Target, a lipocalin-like domain-containing protein from Capnocytophaga canimorsus: MKRKVIKLFLPLGLLLFLSSCSPKITGTWQVSRYETYTPEKQGVILSNIGTIKLDRDGSGEQHLTYSIFGVTHDEKSPLSWKRKGRRVVIGGNYSEFARTWKITQSKRKTQKWETSEGERIQKLELKR

Starting binder, a 64-residue minibinder: SPKPEVPQANRRDLLDLGILLDAIANLVRDSGGKLSKKEQKTYDRRADEAADILARLIARALAQ

Predicted complex (target, then binder):
Amino acid sequence: MKRKVIKLFLPLGLLLFLSSCSPKITGTWQVSRYETYTPEKQGVILSNIGTIKLDRDGSGEQHLTYSIFGVTHDEKSPLSWKRKGRRVVIGGNYSEFARTWKITQSKRKTQKWETSEGERIQKLELKR
Amino acid sequence: SPKPEVPQANRRDLLDLGILLDAIANLVRDSGGKLSKKEQKTYDRRADEAADILARLIARALAQ
Repeated sequence: MKRKVIKLFLPLGLLLFLSSCSPKITGTWQVSRYETYTPEKQGVILSNIGTIKLDRDGSGEQHLTYSIFGVTHDEKSPLSWKRKGRRVVIGGNYSEFARTWKITQSKRKTQKWETSEGERIQKLELKR
Repeated sequence: SPKPEVPQANRRDLLDLGILLDAIANLVRDSGGKLSKKEQKTYDRRADEAADILARLIARALAQ
């Protein structure tokens, strides 16, 4: 009984360990959530606002599509990016996301990034 | 001739401001203009954030 249970847990434990590896962030990501707020104030969330493409050569593109006050915004803009450990630096004169981001979750199909400017916090959730 | 570039901070602040103002407008519309106590707090906090962003935008414009 106990030895059969141990044999089942060892292969499961190995699978869980392998699934914790940090995957590459290159590719095309859906911007599923953008959140902006100041602590102790009521923030806002915008969902499904487009895509961010991160190419291997450090270039990329954002394609933002959203509506505010009934006006549709649909804009492609170039960006640059560089990953340093748990940080991603986004650049580009036309990118709303141009800043240094902290990676707070990095999975094969999900990226969560967070940054702040003064007291204002921004969060991104990317899915593919 | 080179065109003035919009600073990256302005692009982020304009996005945030737009989202906040849209959320405020939707809150007022969805309540029928009669905000509950909880909705009034939400309105006030969002309006305060929008004012902070607007002040930053104005300060940058005046520093040019």

The site spanned several target strands and their adjoining loops. Binder helix 1 lay across a largely nonpolar surface formed by target Y34, V44, L46, Y66, I68 and F69, while helix 2 faced target K41, Q42, E117 and R120. All structures and binding outcomes described here came from computational prediction, not experiment. Each candidate was built from, and compared with, the best design so far, termed the incumbent.

## Candidate 1: L15F

Binder L15, in helix 1, rested against target Y34, Y66 and E96. Carrying L15F, the binder was greatly improved in predicted binding over the starting design and became the incumbent. F15 kept the same neighbours, and its larger ring probably filled the space beside the tyrosines more completely. Binder K3 also gained a salt bridge to target E75, while binder R11 lost its bridges to target E75 and E96.

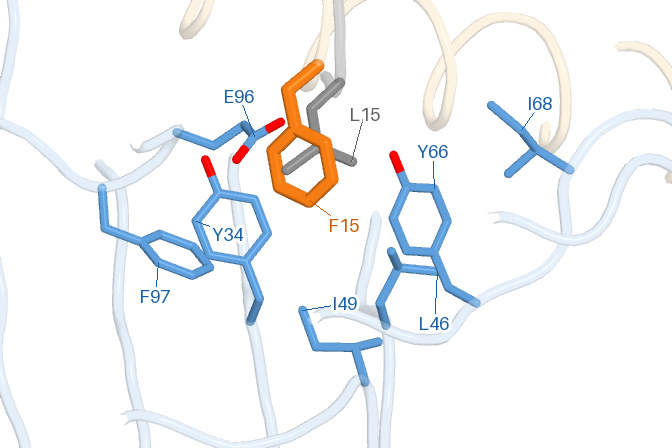
L15F, with the old side chain in gray, the new one in orange, and target residues including Y34, Y66 and E96 in blue. Here and below, any dashes link polar atoms that lie close in one sampled model; the discussion ignores those that don't recur across predictions.

## Candidate 2: D22P

Binder D22, further along helix 1, touched target I68 and F69 and hydrogen-bonded to the F69 backbone. When D22P was applied, predicted binding went down sharply, and the substitution was dropped. The variant could not be placed reliably on the target. Proline cannot make that side-chain hydrogen bond and may also have distorted the helix.

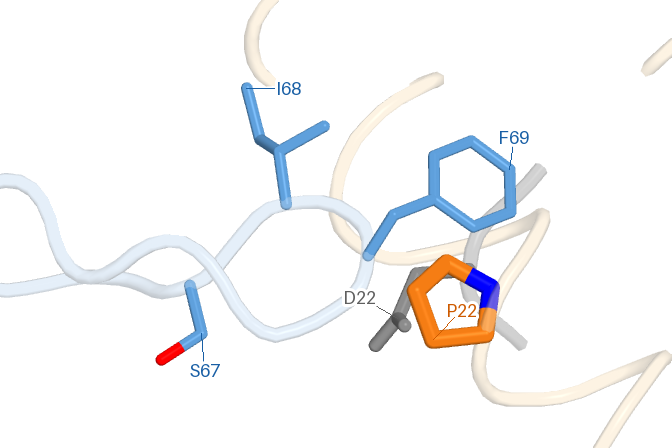
D22P beside target S67, I68 and F69.

## Candidate 3: R45Y

In helix 2, binder R45 lay against target K41 and Q42 and hydrogen-bonded to the backbone of target E40. The modelled grip of the R45Y variant neither tightened nor loosened appreciably, so the incumbent stood. Y45 retained only the K41 contact, suggesting that the arginine's other interactions contributed little on balance.

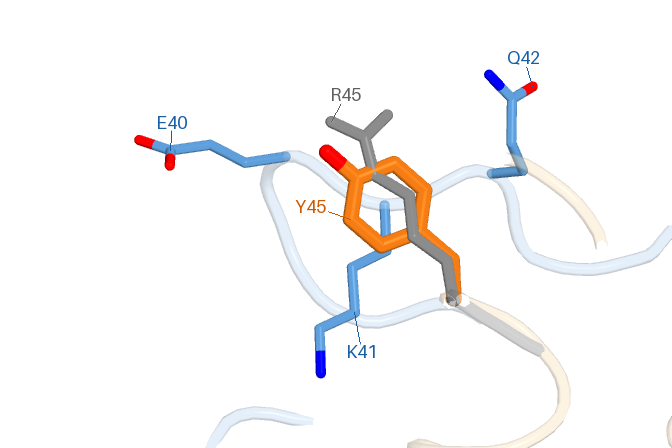
R45Y with target E40, K41 and Q42.

## Candidate 4: E49L

Binder E49, in helix 2, contacted target Y37 and K41, hydrogen-bonded to target T38 and formed a salt bridge with target R120. With E49L, the binder was improved in predicted binding and replaced the incumbent. L49 touched only K41, but binder D13 now paired with R120, and binder E5 hydrogen-bonded to target N93. The glutamate's polar contacts may not have repaid the cost of stripping water from its charge.

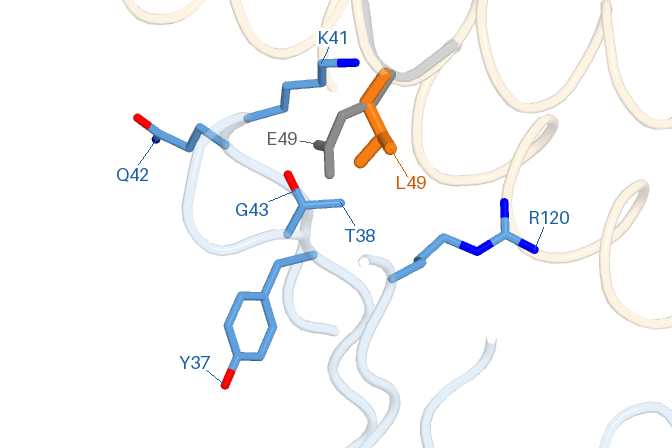
E49L among target Y37, T38, K41 and R120.

## Candidate 5: D16W and D52Y

Binder D16, in helix 1, hydrogen-bonded to target Y34 and T36 and paired with target R120; binder D52, in helix 2, paired with target K41. When D16W and D52Y were applied together, computed binding fell steeply, and neither was kept. W16 spread over target Y34, E35, T36, V44 and L46, keeping the Y34 hydrogen bond, and Y52 leaned on R120. The added packing apparently could not replace the salt bridges and the T36 hydrogen bond, although the two substitutions were not separated.

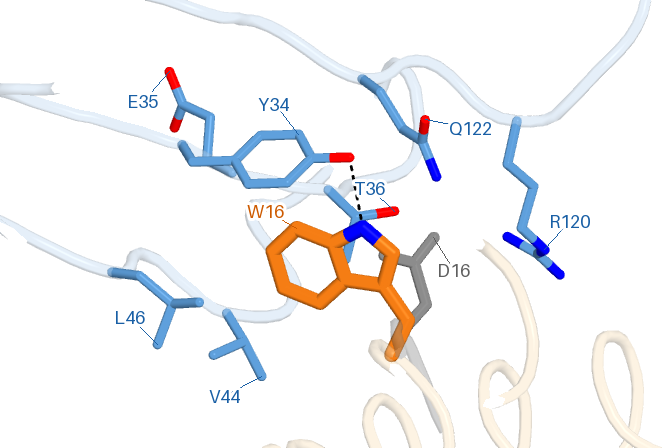
D16W with target Y34, T36, V44, L46 and R120.

## Candidate 6: A23E

Binder A23, in helix 1, only grazed target V44. The predicted grip of the A23E variant loosened, and alanine was retained. E23 made fuller contact with V44, but in doing so put a charge against a nonpolar side chain, which was probably unfavorable.

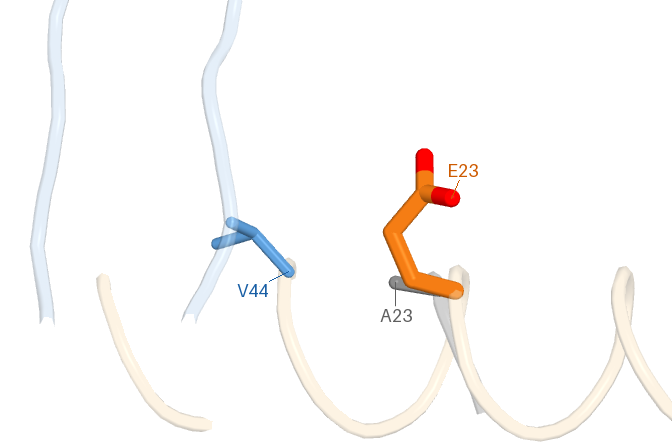
A23E next to target V44.

## Candidate 7: D16H

This substitution changed binder D16 alone, the partner of target Y34, T36 and R120. Carrying D16H, the binder was severely impaired in predicted binding relative to the incumbent and was set aside. H16 hydrogen-bonded to Y34 and R120 and reached target Q122, but lacked the T36 hydrogen bond and the salt bridge. Polarity alone thus seemed insufficient, pointing to a need for aspartate's charge or compact shape.

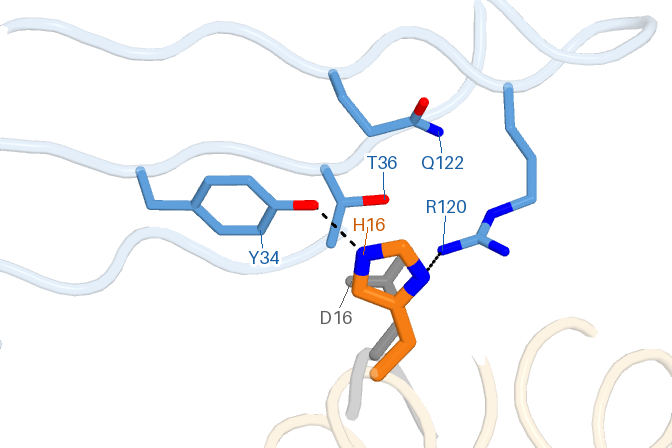
D16H amid target Y34, T36, R120 and Q122.

## Candidate 8: R12Y and L20F

In helix 1, binder R12 formed a salt bridge with target E117 while lying against the like-charged target R99, and binder L20 touched target G43. With R12Y and L20F applied, modelled binding went far down, and both were discarded. Y12 stayed against R99 without the bridge, and F20 met target T36 and V44. Either the lost charge pair or the added bulk at position 20 could have been responsible.

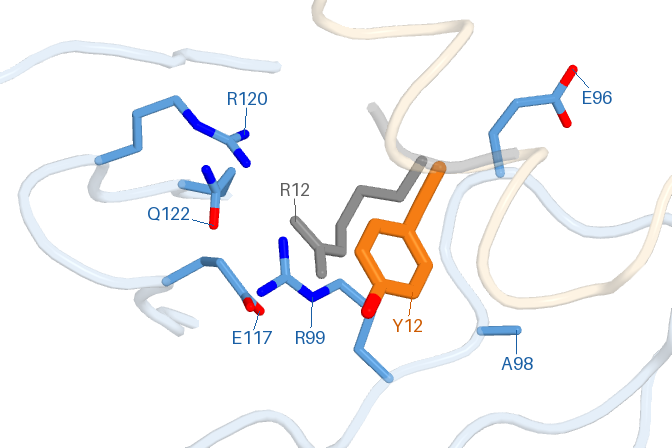
R12Y near target A98, R99 and E117.

## Candidate 9: D16F

Phenylalanine replaced binder D16, whose carboxylate engaged target Y34, T36 and R120. The computed grip of the D16F variant loosened greatly, leaving the incumbent in place. F16 touched those residues and target Q122 but formed no hydrogen bond or salt bridge. As with histidine, a ring appeared to be a poor exchange for the aspartate's polar network.

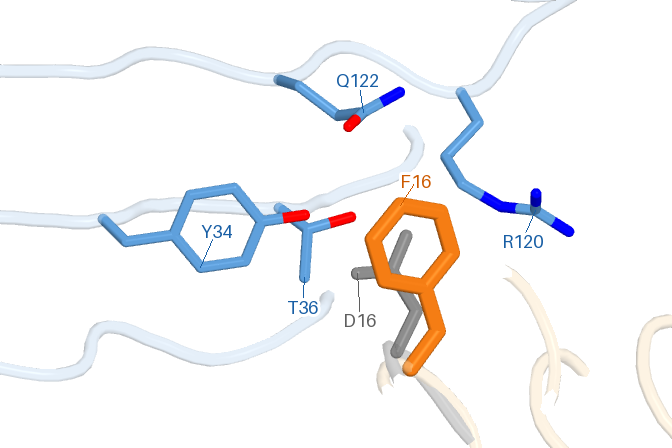
D16F surrounded by target Y34, T36, R120 and Q122.

## Candidate 10: D22Y

Binder D22 sat against target I68 and F69, bonded to the latter's backbone. Bearing D22Y, the binder was impaired in predicted binding and was not carried forward. Y22 preserved the packing but not the hydrogen bond, a plausible cause of the decline. Binder E5 also lost contact with target N93 and Y94.

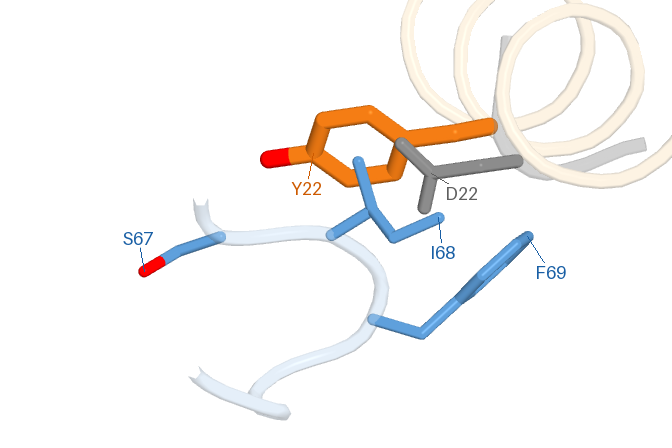
D22Y alongside target S67, I68 and F69.

## Candidate 11: S1N

Binder S1, at the tip of the N-terminal loop, merely brushed target K76. When S1N was applied, predicted binding stayed essentially flat, and serine was kept. N1 made no persistent contact with the target, as would suit a mobile terminus at the edge of the interface.

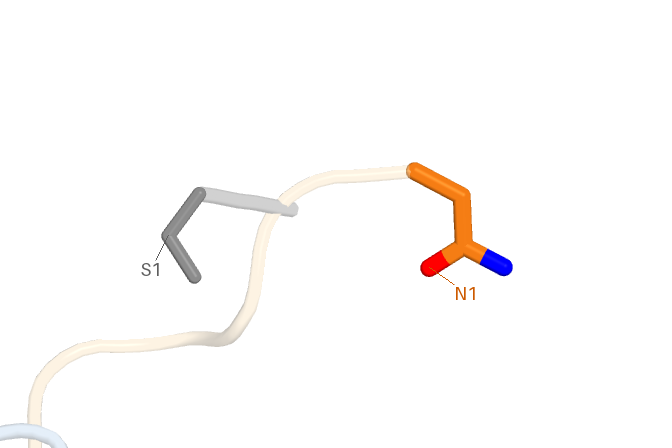
S1N, with the old binder laid onto the new pose and no target residue near enough to be drawn.

## Candidate 12: F15N

Binder F15 nestled against target Y34, Y66 and E96. The modelled grip of the F15N variant loosened drastically, so phenylalanine remained. No dependable bound arrangement emerged from which to read contacts. Taken with the comparison of leucine and phenylalanine, the result suggested that this position needed nonpolar bulk, which a small amide cannot supply.

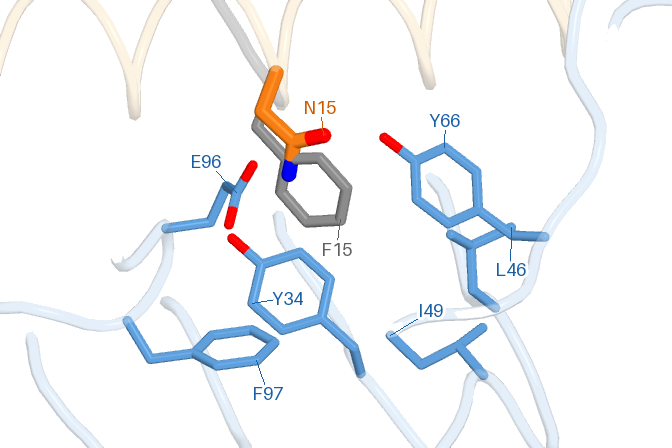
The F15N variant laid onto the earlier design's pose, with target residues including Y34, Y66 and E96.

## Candidate 13: A25L

Binder A25, in helix 1, made only marginal contact with target F69. Carrying A25L, the binder was about unchanged in predicted binding, and the incumbent was retained. L25 did reach F69, but this peripheral contact may have been too exposed to add much.

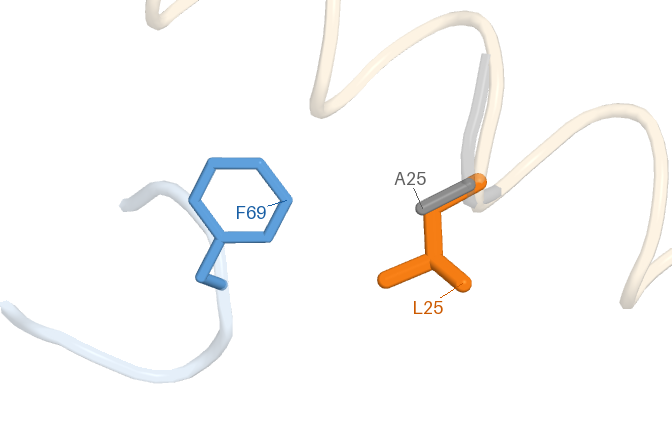
A25L beside target F69.

## Candidate 14: L20T and R45D

Binder L20 touched target G43 from helix 1, and binder R45 lay along target K41 and Q42 from helix 2. When L20T and R45D were applied, predicted binding went up, and this candidate became the incumbent. T20 settled against target V44, while D45 kept the arginine's neighbours and added a hydrogen bond to the Q42 backbone. Binder I19, A23 and A25 gained contacts with target I68, V44 and F69, respectively. The smaller threonine may have let helix 1 seat more closely, and an acid may have suited the vicinity of K41, but neither substitution was tested alone.

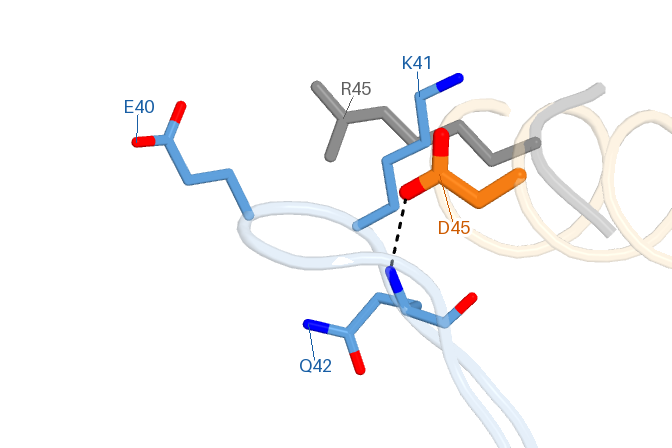
R45D with target E40, K41 and Q42.

## Candidate 15: D22F

In the new incumbent, binder D22 touched target I68 and still hydrogen-bonded to the backbone of target F69. The predicted grip of the D22F variant loosened, and aspartate stayed. F22 contacted target S67, I68 and F69 but gave up the hydrogen bond. As with tyrosine, aromatic packing seemed not to compensate.

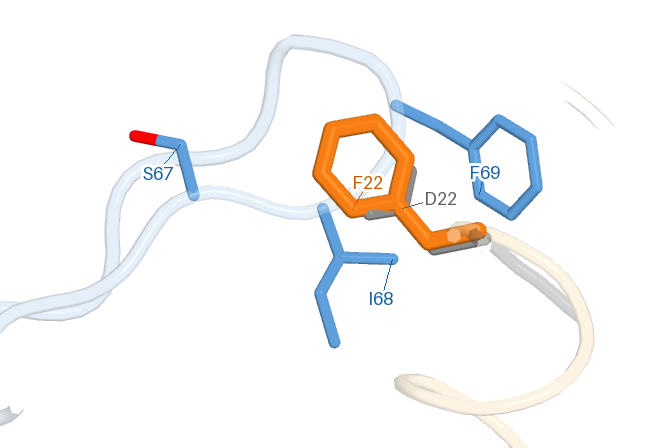
D22F against target S67, I68 and F69.

## Candidate 16: G18V and D22I

Binder G18, in helix 1, scarcely reached target I68; one turn away, binder D22 contacted I68 and the backbone of target F69. Carrying G18V and D22I, the binder was heavily impaired in computed binding, and neither was adopted. V18 found no stable partner, and I22 kept only the I68 contact. The missing backbone hydrogen bond fitted the other results at position 22, though the valine's share of the loss was unresolved.

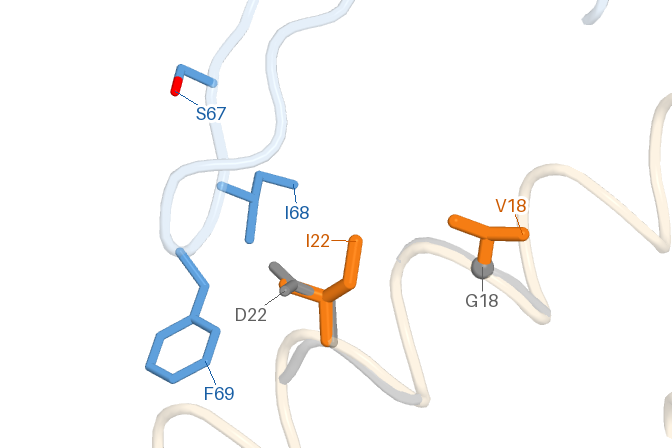
G18V and D22I near target S67, I68 and F69.

## Final design and target preferences

The best design carried L15F, L20T, R45D and E49L. It was predicted to bind far better than the starting design, with a confidently modelled interface.

Final binder: SPKPEVPQANRRDLFDLGITLDAIANLVRDSGGKLSKKEQKTYDDRADLAADILARLIARALAQ

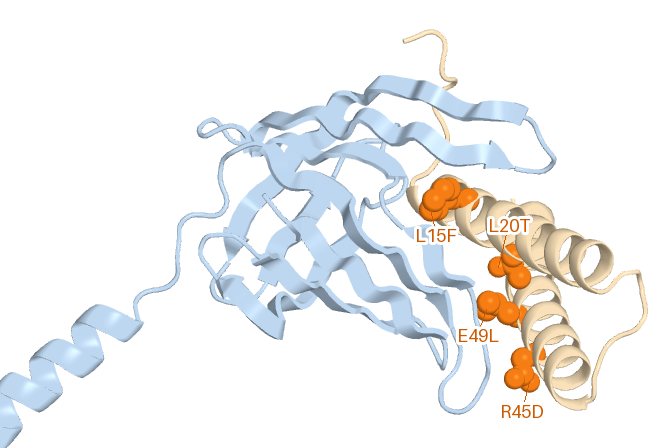
The whole final complex, with the target in pale blue, the binder in pale orange, and side chains that differ from the start as orange spheres.

The predictions favored a binder anchored through helix 1, with a large nonpolar ring at position 15 against target Y34 and Y66. They also favored aspartate at position 16, hydrogen-bonded to target Y34 and T36, and at position 22, bonded to the backbone of target F69. Around these, binder I19 covered target V44, L46 and I68, and binder R12 paired with target E117, although neither was varied alone. On helix 2, leucine was preferred to glutamate at position 49, and aspartate at 45 was favored in combination with threonine at 20 on helix 1.

The predictions disfavored a small polar residue at binder position 15, rings at 16, proline or aromatics at 22, and an acid at 23 beside target V44. The substitutions tried at binder positions 1 and 25 made little difference. Overall, the modelled target rewarded added bulk beside its tyrosines at position 15, but not where that bulk displaced a hydrogen-bonding aspartate.